User: A leucine on one strand of my target, an outer membrane lipoprotein from Rhodobacterales, lies against both a phenylalanine and a valine of a 77-residue minibinder.

The target is: MAAYLMAAVLGALVPGPSDEQPDGGAVQVLFLAGPIHYDILLPATAQTREALGFAEPAGVPITHPAVEWVLVGWGAERFYTTTGTYLDVNAGAIWRGVTGDRAVLRLDVLGALPQDHGLSGIVLSSAEYSALVARIAAESDTSAALDHPGFTETDAFFAARGPFHLFRTCNVWVGEVLRASGARFGAWTPTPYSVRLSLWWHQG

The starting binder is: LIDERLKRALTHVVRQGFPSVVEGPDGKLYQVELVDEDDDYYYFELYKLEDPSADPIRVRARKSKEDLLNSEVEELD

A model of the two together, with the target as the first chain:
Amino acid sequence: MAAYLMAAVLGALVPGPSDEQPDGGAVQVLFLAGPIHYDILLPATAQTREALGFAEPAGVPITHPAVEWVLVGWGAERFYTTTGTYLDVNAGAIWRGVTGDRAVLRLDVLGALPQDHGLSGIVLSSAEYSALVARIAAESDTSAALDHPGFTETDAFFAARGPFHLFRTCNVWVGEVLRASGARFGAWTPTPYSVRLSLWWHQG
Amino acid sequence: LIDERLKRALTHVVRQGFPSVVEGPDGKLYQVELVDEDDDYYYFELYKLEDPSADPIRVRARKSKEDLLNSEVEELD
Repeated sequence: MAAYLMAAVLGALVPGPSDEQPDGGAVQVLFLAGPIHYDILLPATAQTREALGFAEPAGVPITHPAVEWVLVGWGAERFYTTTGTYLDVNAGAIWRGVTGDRAVLRLDVLGALPQDHGLSGIVLSSAEYSALVARIAAESDTSAALDHPGFTETDAFFAARGPFHLFRTCNVWVGEVLRASGARFGAWTPTPYSVRLSLWWHQG
Repeated sequence: LIDERLKRALTHVVRQGFPSVVEGPDGKLYQVELVDEDDDYYYFELYKLEDPSADPIRVRARKSKEDLLNSEVEELD
């Protein structure tokens, strides 16, 4: 426990590898933070809609003109598919989350957010955002949605790459895709706090 | 208007502390926001995505320890 938490602090502060991207432009990406989970909110630009267009046949109304944000989650298959919400976790889902499970990508949509939403975010250059969106789109192994009930009526789940476990949580995955975009971010961020610390340290 | 899909969306909004989108029985998309609560009820507004400036539908749900699927949910005038 203590070693894991100390490593998470160091992992948040020590920068992981990322490629520099050309400067230019400013694209706001937001994060939805929960007690154990971080989701990414992508602005629903034409670029985002095109890159993630495979979500539309799955029931995610990503092309709807009033959609302003695309919600992206990544996590353990059994947690998403057996609980219905983050709070409806059973013992089997907890055990698989610690010892290893298959990962899934969750896509959903949102409309306008209040101006005072209070969410954390990052500003990326246009090149960094393009790389981020491309990396997220590449996370799906197939364009075909999994046949699972969602949290909402507009979300869908897709098989994702690699395992979910204690050392590669949804919070680590957020760091992986941010670094793949070229953004500076911590090398290892397994907890929501370590993501918040890393955002503050590298982007703040 | 009040069905299990809406009740699941209301539960999700309460648990996440964040808006969620639901498809109504008319086939239109609504964004559900928690706008108030008292000792007995949660109060929500449903904004139609196609016309967010339109007056929202107001809904309340009786608080429950677990979820709102079995809770009394009613549309307000």

How does a binder mutant with arginine 15 to lysine and glutamine 16 to tyrosine, both in helix 1, compare with the start?

Reply: Every structure and effect here is a computational prediction, not a measurement. This mutant is predicted to fall short. Arg15 lies against the target's Thr85 and Leu87 and forms a salt bridge with Asp88, while Gln16 has no steady partner. The mutant has no reliable placement, and neither substitution can be blamed alone.

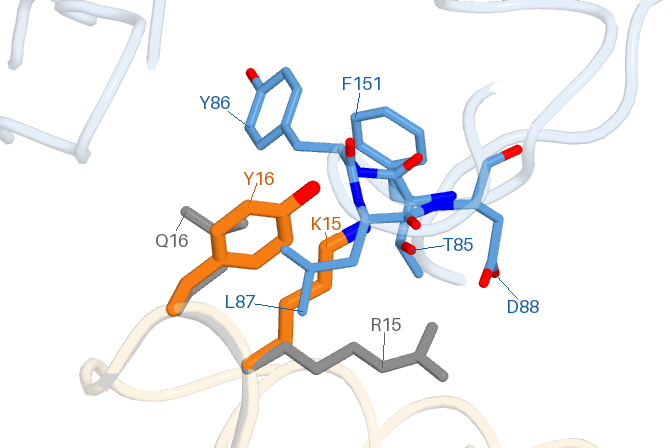
Arginine 15 to lysine and glutamine 16 to tyrosine, overlaid on the earlier pose near Thr85, Leu87 and Asp88, with old side chains gray, new ones orange and target residues blue. In every panel, a dashed line is a polar contact in that particular model; the text follows the consensus of the predictions, so the two can differ.

User: Does glutamine 16 to isoleucine, with glutamate 50 to serine, strengthen binding?

Reply: No, predicted binding weakens. Loop residue Glu50 rests on the target's His64, which serine may be too short to reach. The pose is uncertain, though, and Ile16 could also be responsible.

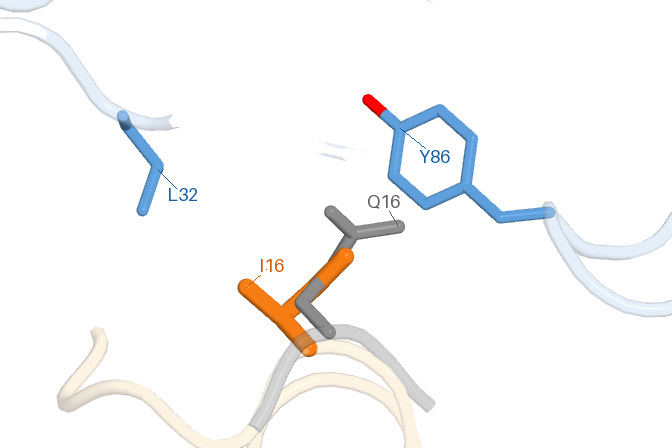
Glutamine 16 to isoleucine, near the target's Leu32 and Tyr86.

User: What is your verdict on histidine 12 to glutamate with valine 21 to histidine?

Reply: A predicted hindrance. Helix residue 12 loses its hold on the target's Phe151 and Thr152. Strand residue 21 still meets the target's Leu110, but the binder sits differently, and the two effects cannot be separated.

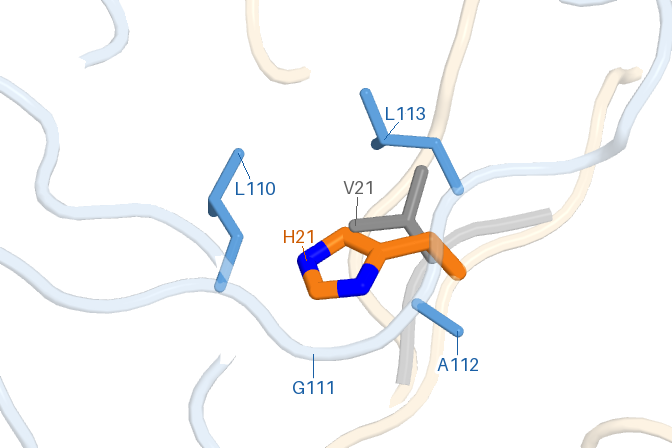
Valine 21 to histidine near the target's Leu110, with the old binder overlaid on the new pose.

User: Is glycine 24 to leucine with alanine 54 to glycine a gain in affinity?

Reply: No, computed affinity is about unchanged. Neither position, in strand 1 and a loop respectively, steadily touches the target before or after.

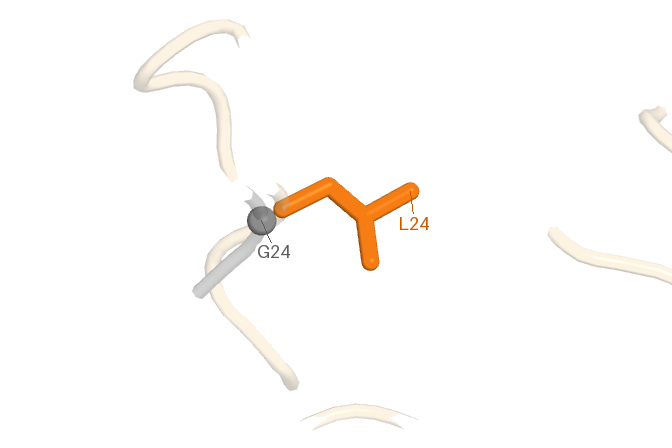
Glycine 24 to leucine, with no target residue close enough to draw.

User: How does proline 19 to leucine compare with the incumbent?

Reply: It outperforms it in prediction and becomes the incumbent. In its loop, Pro19 only grazes the target's Leu110, whereas leucine settles against Pro114. Its longer reach probably buries more nonpolar surface.

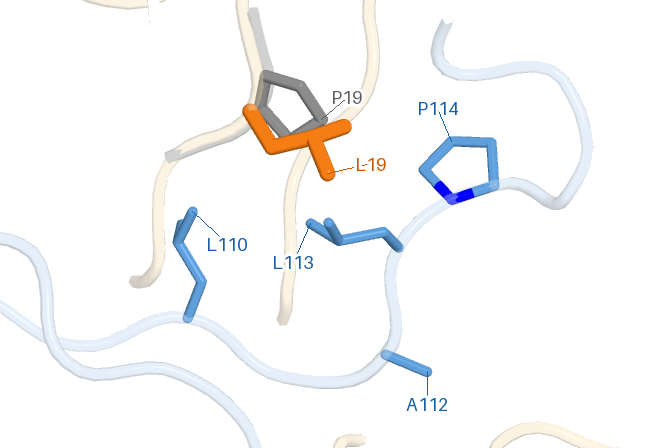
Proline 19 to leucine, near the target's Leu110 and Pro114.

User: Does glutamine 31 to methionine strengthen binding?

Reply: No, modelled binding gets far weaker. Gln31, in strand 2, hydrogen-bonds to the backbone of the target's Gly111 and Ala112. Methionine has no amide to do that, which may be why no convincing pose emerges.

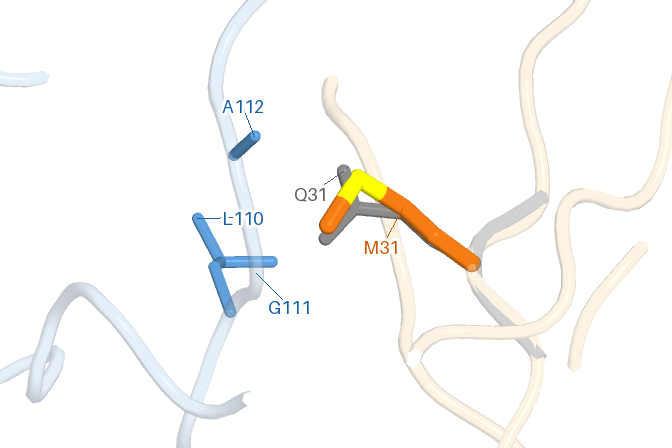
Glutamine 31 to methionine, overlaid on the earlier pose near the target's Gly111 and Ala112.

User: Is serine 20 to leucine a help or a hindrance?

Reply: A large predicted hindrance. Ser20, in strand 1, just brushes the target's Leu110 and Thr152. Leucine may crowd that space, though the mutant's placement is too uncertain to confirm it.

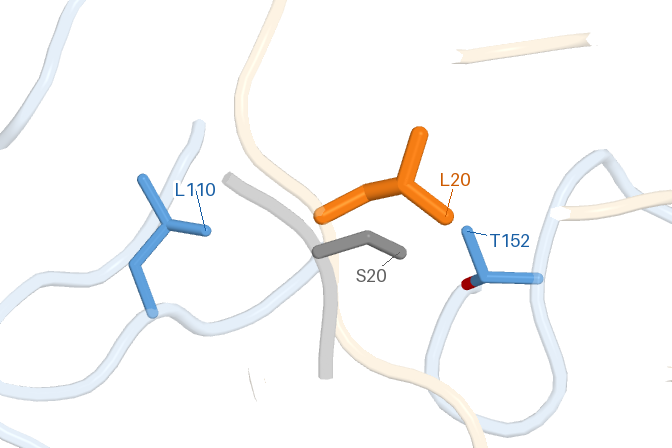
Serine 20 to leucine, near the target's Leu110 and Thr152.

User: Is leucine 29 to isoleucine a gain-of-affinity substitution?

Reply: No, predicted affinity drops sharply. Leu29, in strand 2, nestles against the target's Pro61 and His64, while the mutant finds no dependable pose. Isoleucine is the same size but branches nearer the backbone, so shape probably matters.

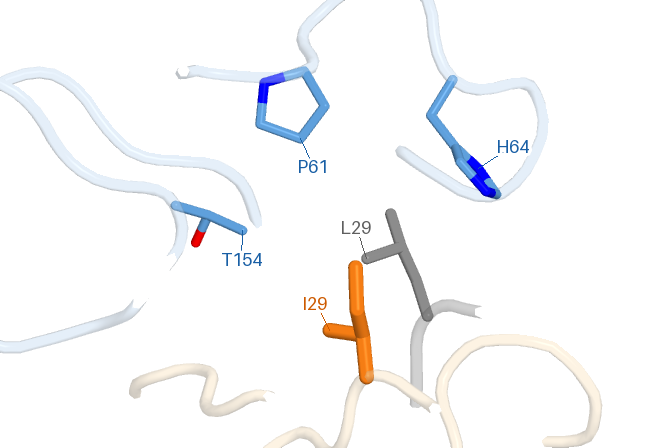
Leucine 29 to isoleucine, near the target's Pro61 and His64.

User: How does phenylalanine 18 to isoleucine measure up?

Reply: It is predicted to fall far short. From its loop, Phe18 spans the target's Leu32, Leu110, Leu113 and Leu119. Isoleucine keeps only Leu32, suggesting that this greasy patch needs a broad side chain.

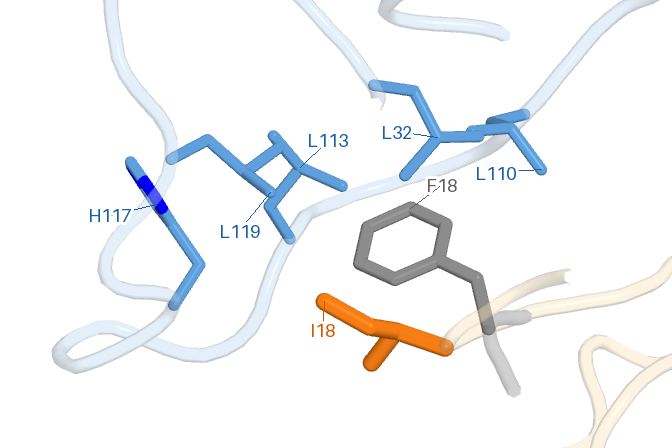
Phenylalanine 18 to isoleucine, near the target's Leu32, Leu110, Leu113 and Leu119.

User: Does arginine 5 to lysine strengthen binding?

Reply: No, expected binding stays about the same. Both lie against the target's Glu153 from helix 1, and both offer a long, positive side chain.

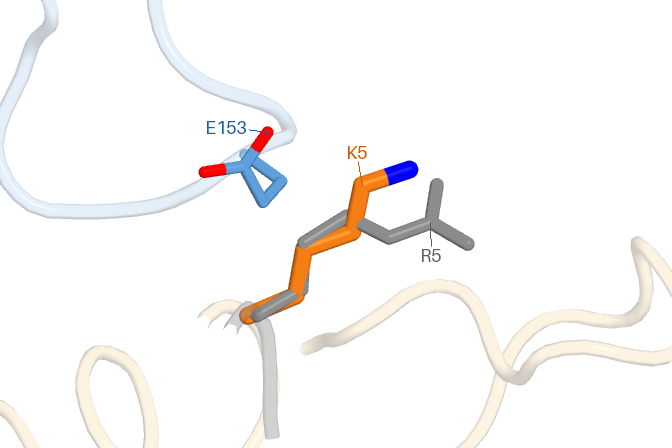
Arginine 5 to lysine, beside the target's Glu153.

User: What is your verdict on glutamate 50 to methionine?

Reply: A major hindrance in the model. In the incumbent, Glu50 both touches and hydrogen-bonds to the target's His64. The pose is doubtful with methionine, as in the Ser50 mutant, suggesting that the carboxylate matters beyond length alone.

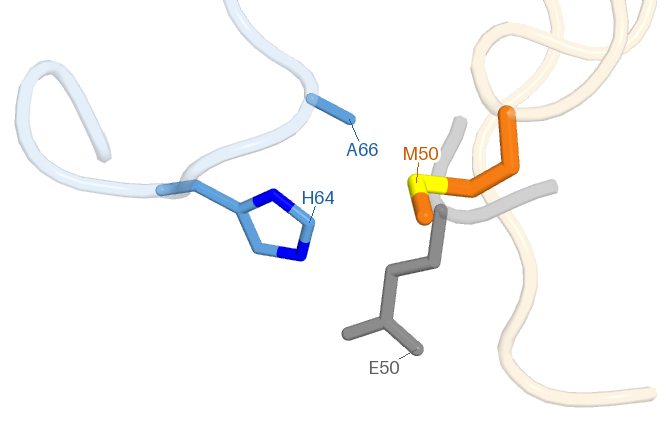
Glutamate 50 to methionine, near the target's His64 and Ala66.

User: Does leucine 49 to isoleucine gain affinity?

Reply: No, it reduces predicted affinity. This loop residue keeps the target's Ala66 but trades Gly111 for His64, apparently a poorer fit.

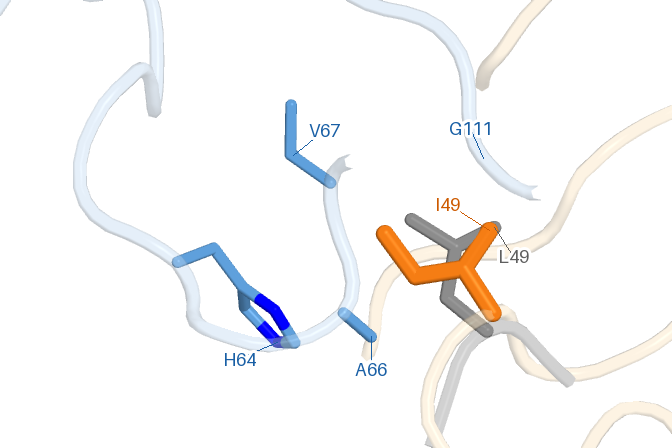
Leucine 49 to isoleucine, near the target's His64, Ala66 and Gly111.

User: How does serine 20 to alanine compare with the incumbent?

Reply: It comes out ahead in prediction and is carried forward. Alanine skims the target's Leu110 and Thr152 just as serine does, so its own contacts do not explain the gain. Elsewhere, the binder's Arg5 replaces Arg8 in a salt bridge to the target's Glu153. The binder's Glu23 gains a backbone hydrogen bond to Glu153, though their negative charges now lie close.

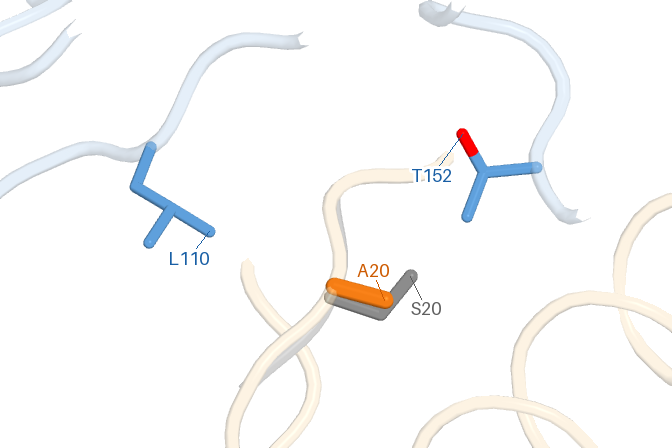
Serine 20 to alanine, near the target's Leu110 and Thr152.

User: Does glutamate 66 to aspartate strengthen binding?

Reply: No, computed binding barely changes. Neither side chain at this loop position steadily contacts the target.

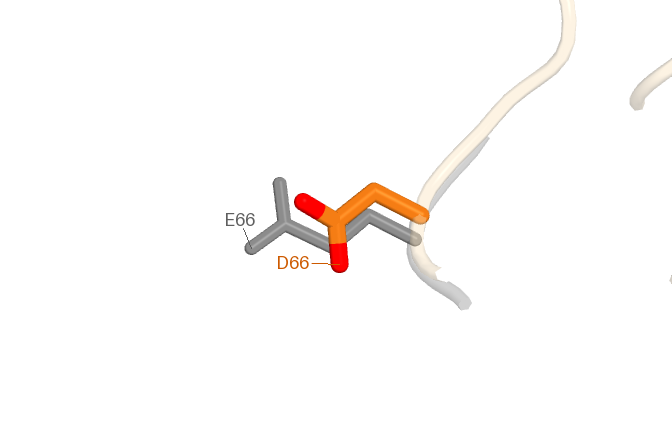
Glutamate 66 to aspartate, with no target residue close enough to draw.

User: Is valine 21 to alanine a help, a hindrance or neither?

Reply: A severe predicted hindrance. Val21 bridges the target's Leu110 and Thr154. Alanine retains only Thr154, probably leaving a gap over the leucine.

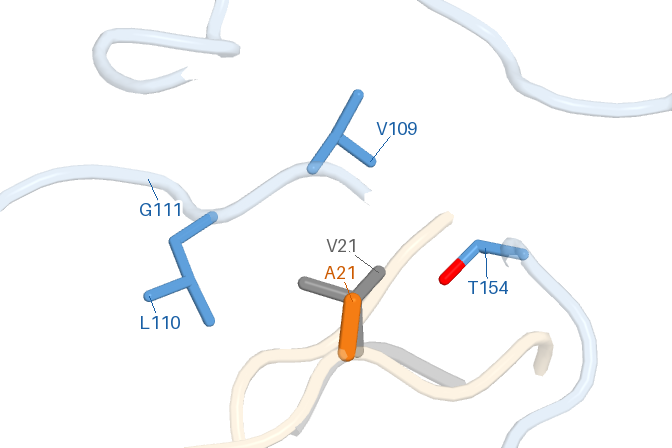
Valine 21 to alanine, near the target's Leu110 and Thr154.

User: Is arginine 15 to lysine with glutamate 23 to tyrosine a gain in affinity?

Reply: Yes, predicted affinity improves, making this the incumbent. Position 15 gives up a hydrogen bond to the target's Thr85 and contact with Leu87, and forms a salt bridge with Asp88. In strand 1, Tyr23 keeps the backbone bond to the target's Glu153, removes the like-charge pairing, and lies against Glu153 and Thr154. Either substitution could contribute.

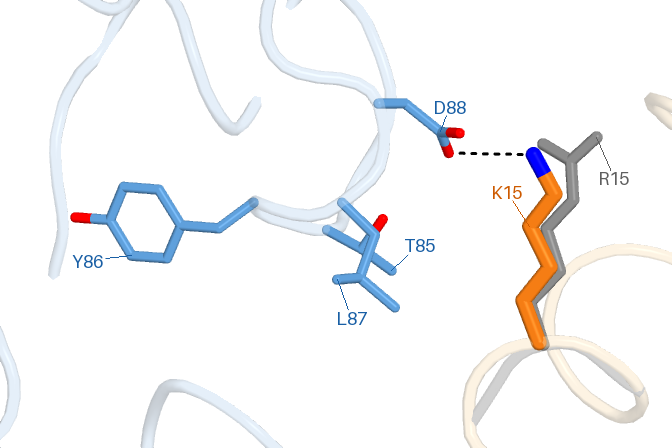
Arginine 15 to lysine, near the target's Thr85, Leu87 and Asp88.

User: How does valine 21 to alanine with tyrosine 23 to arginine compare?

Reply: It falls far below the incumbent in prediction. Ala21 again loses the target's Leu110. Arg23 keeps the backbone bond to Glu153, but loses tyrosine's packing and forms no salt bridge. Since Ala21 alone is already very costly, arginine's share is unclear.

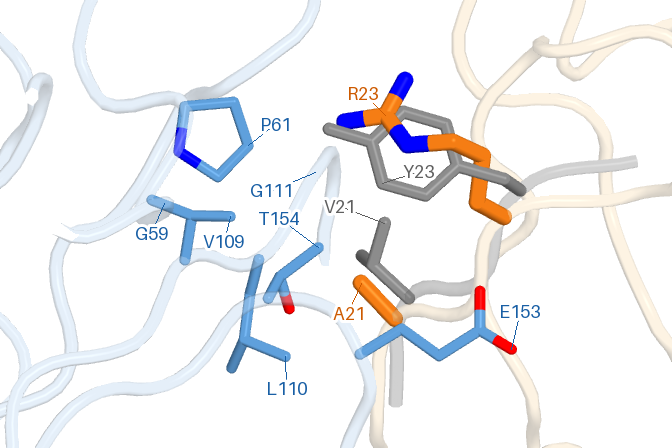
Valine 21 to alanine and tyrosine 23 to arginine, near the target's Leu110, Glu153 and Thr154.

User: Which design is best overall?

Reply: The one combining proline 19 to leucine, serine 20 to alanine, arginine 15 to lysine and glutamate 23 to tyrosine. It is predicted to bind far better than the start, with a confidently modelled interface.

Its sequence is: LIDERLKRALTHVVKQGFLAVVYGPDGKLYQVELVDEDDDYYYFELYKLEDPSADPIRVRARKSKEDLLNSEVEELD

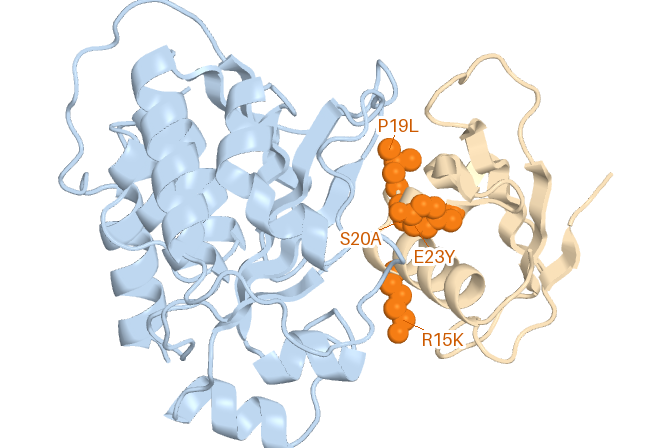
The final complex, with the target pale blue, the binder pale orange and side chains that differ from the start as orange spheres.

User: What does this target want from a binder?

Reply: The predictions favor nonpolar cover around the target's Leu110: a broad ring at binder position 18, valine at 21, and leucine at 19 reaching Pro114. Position 20 does best small, as alanine. Leucine beats isoleucine at 29 and 49, against the target's Pro61, His64 and Ala66.

They also favor polar anchors, with Gln31 bonding to the target's Gly111 and Ala112 backbone and Glu50 to its His64. The target's acidic Glu153 and Asp88 pair with positive side chains at 5 and 15. Lys15 and Tyr23 are supported only together, and His12 against the target's Phe151 is never tested alone.

Avoid shrinking 18 or 21, putting bulk at 20, or replacing either polar anchor with methionine, even though its length is similar.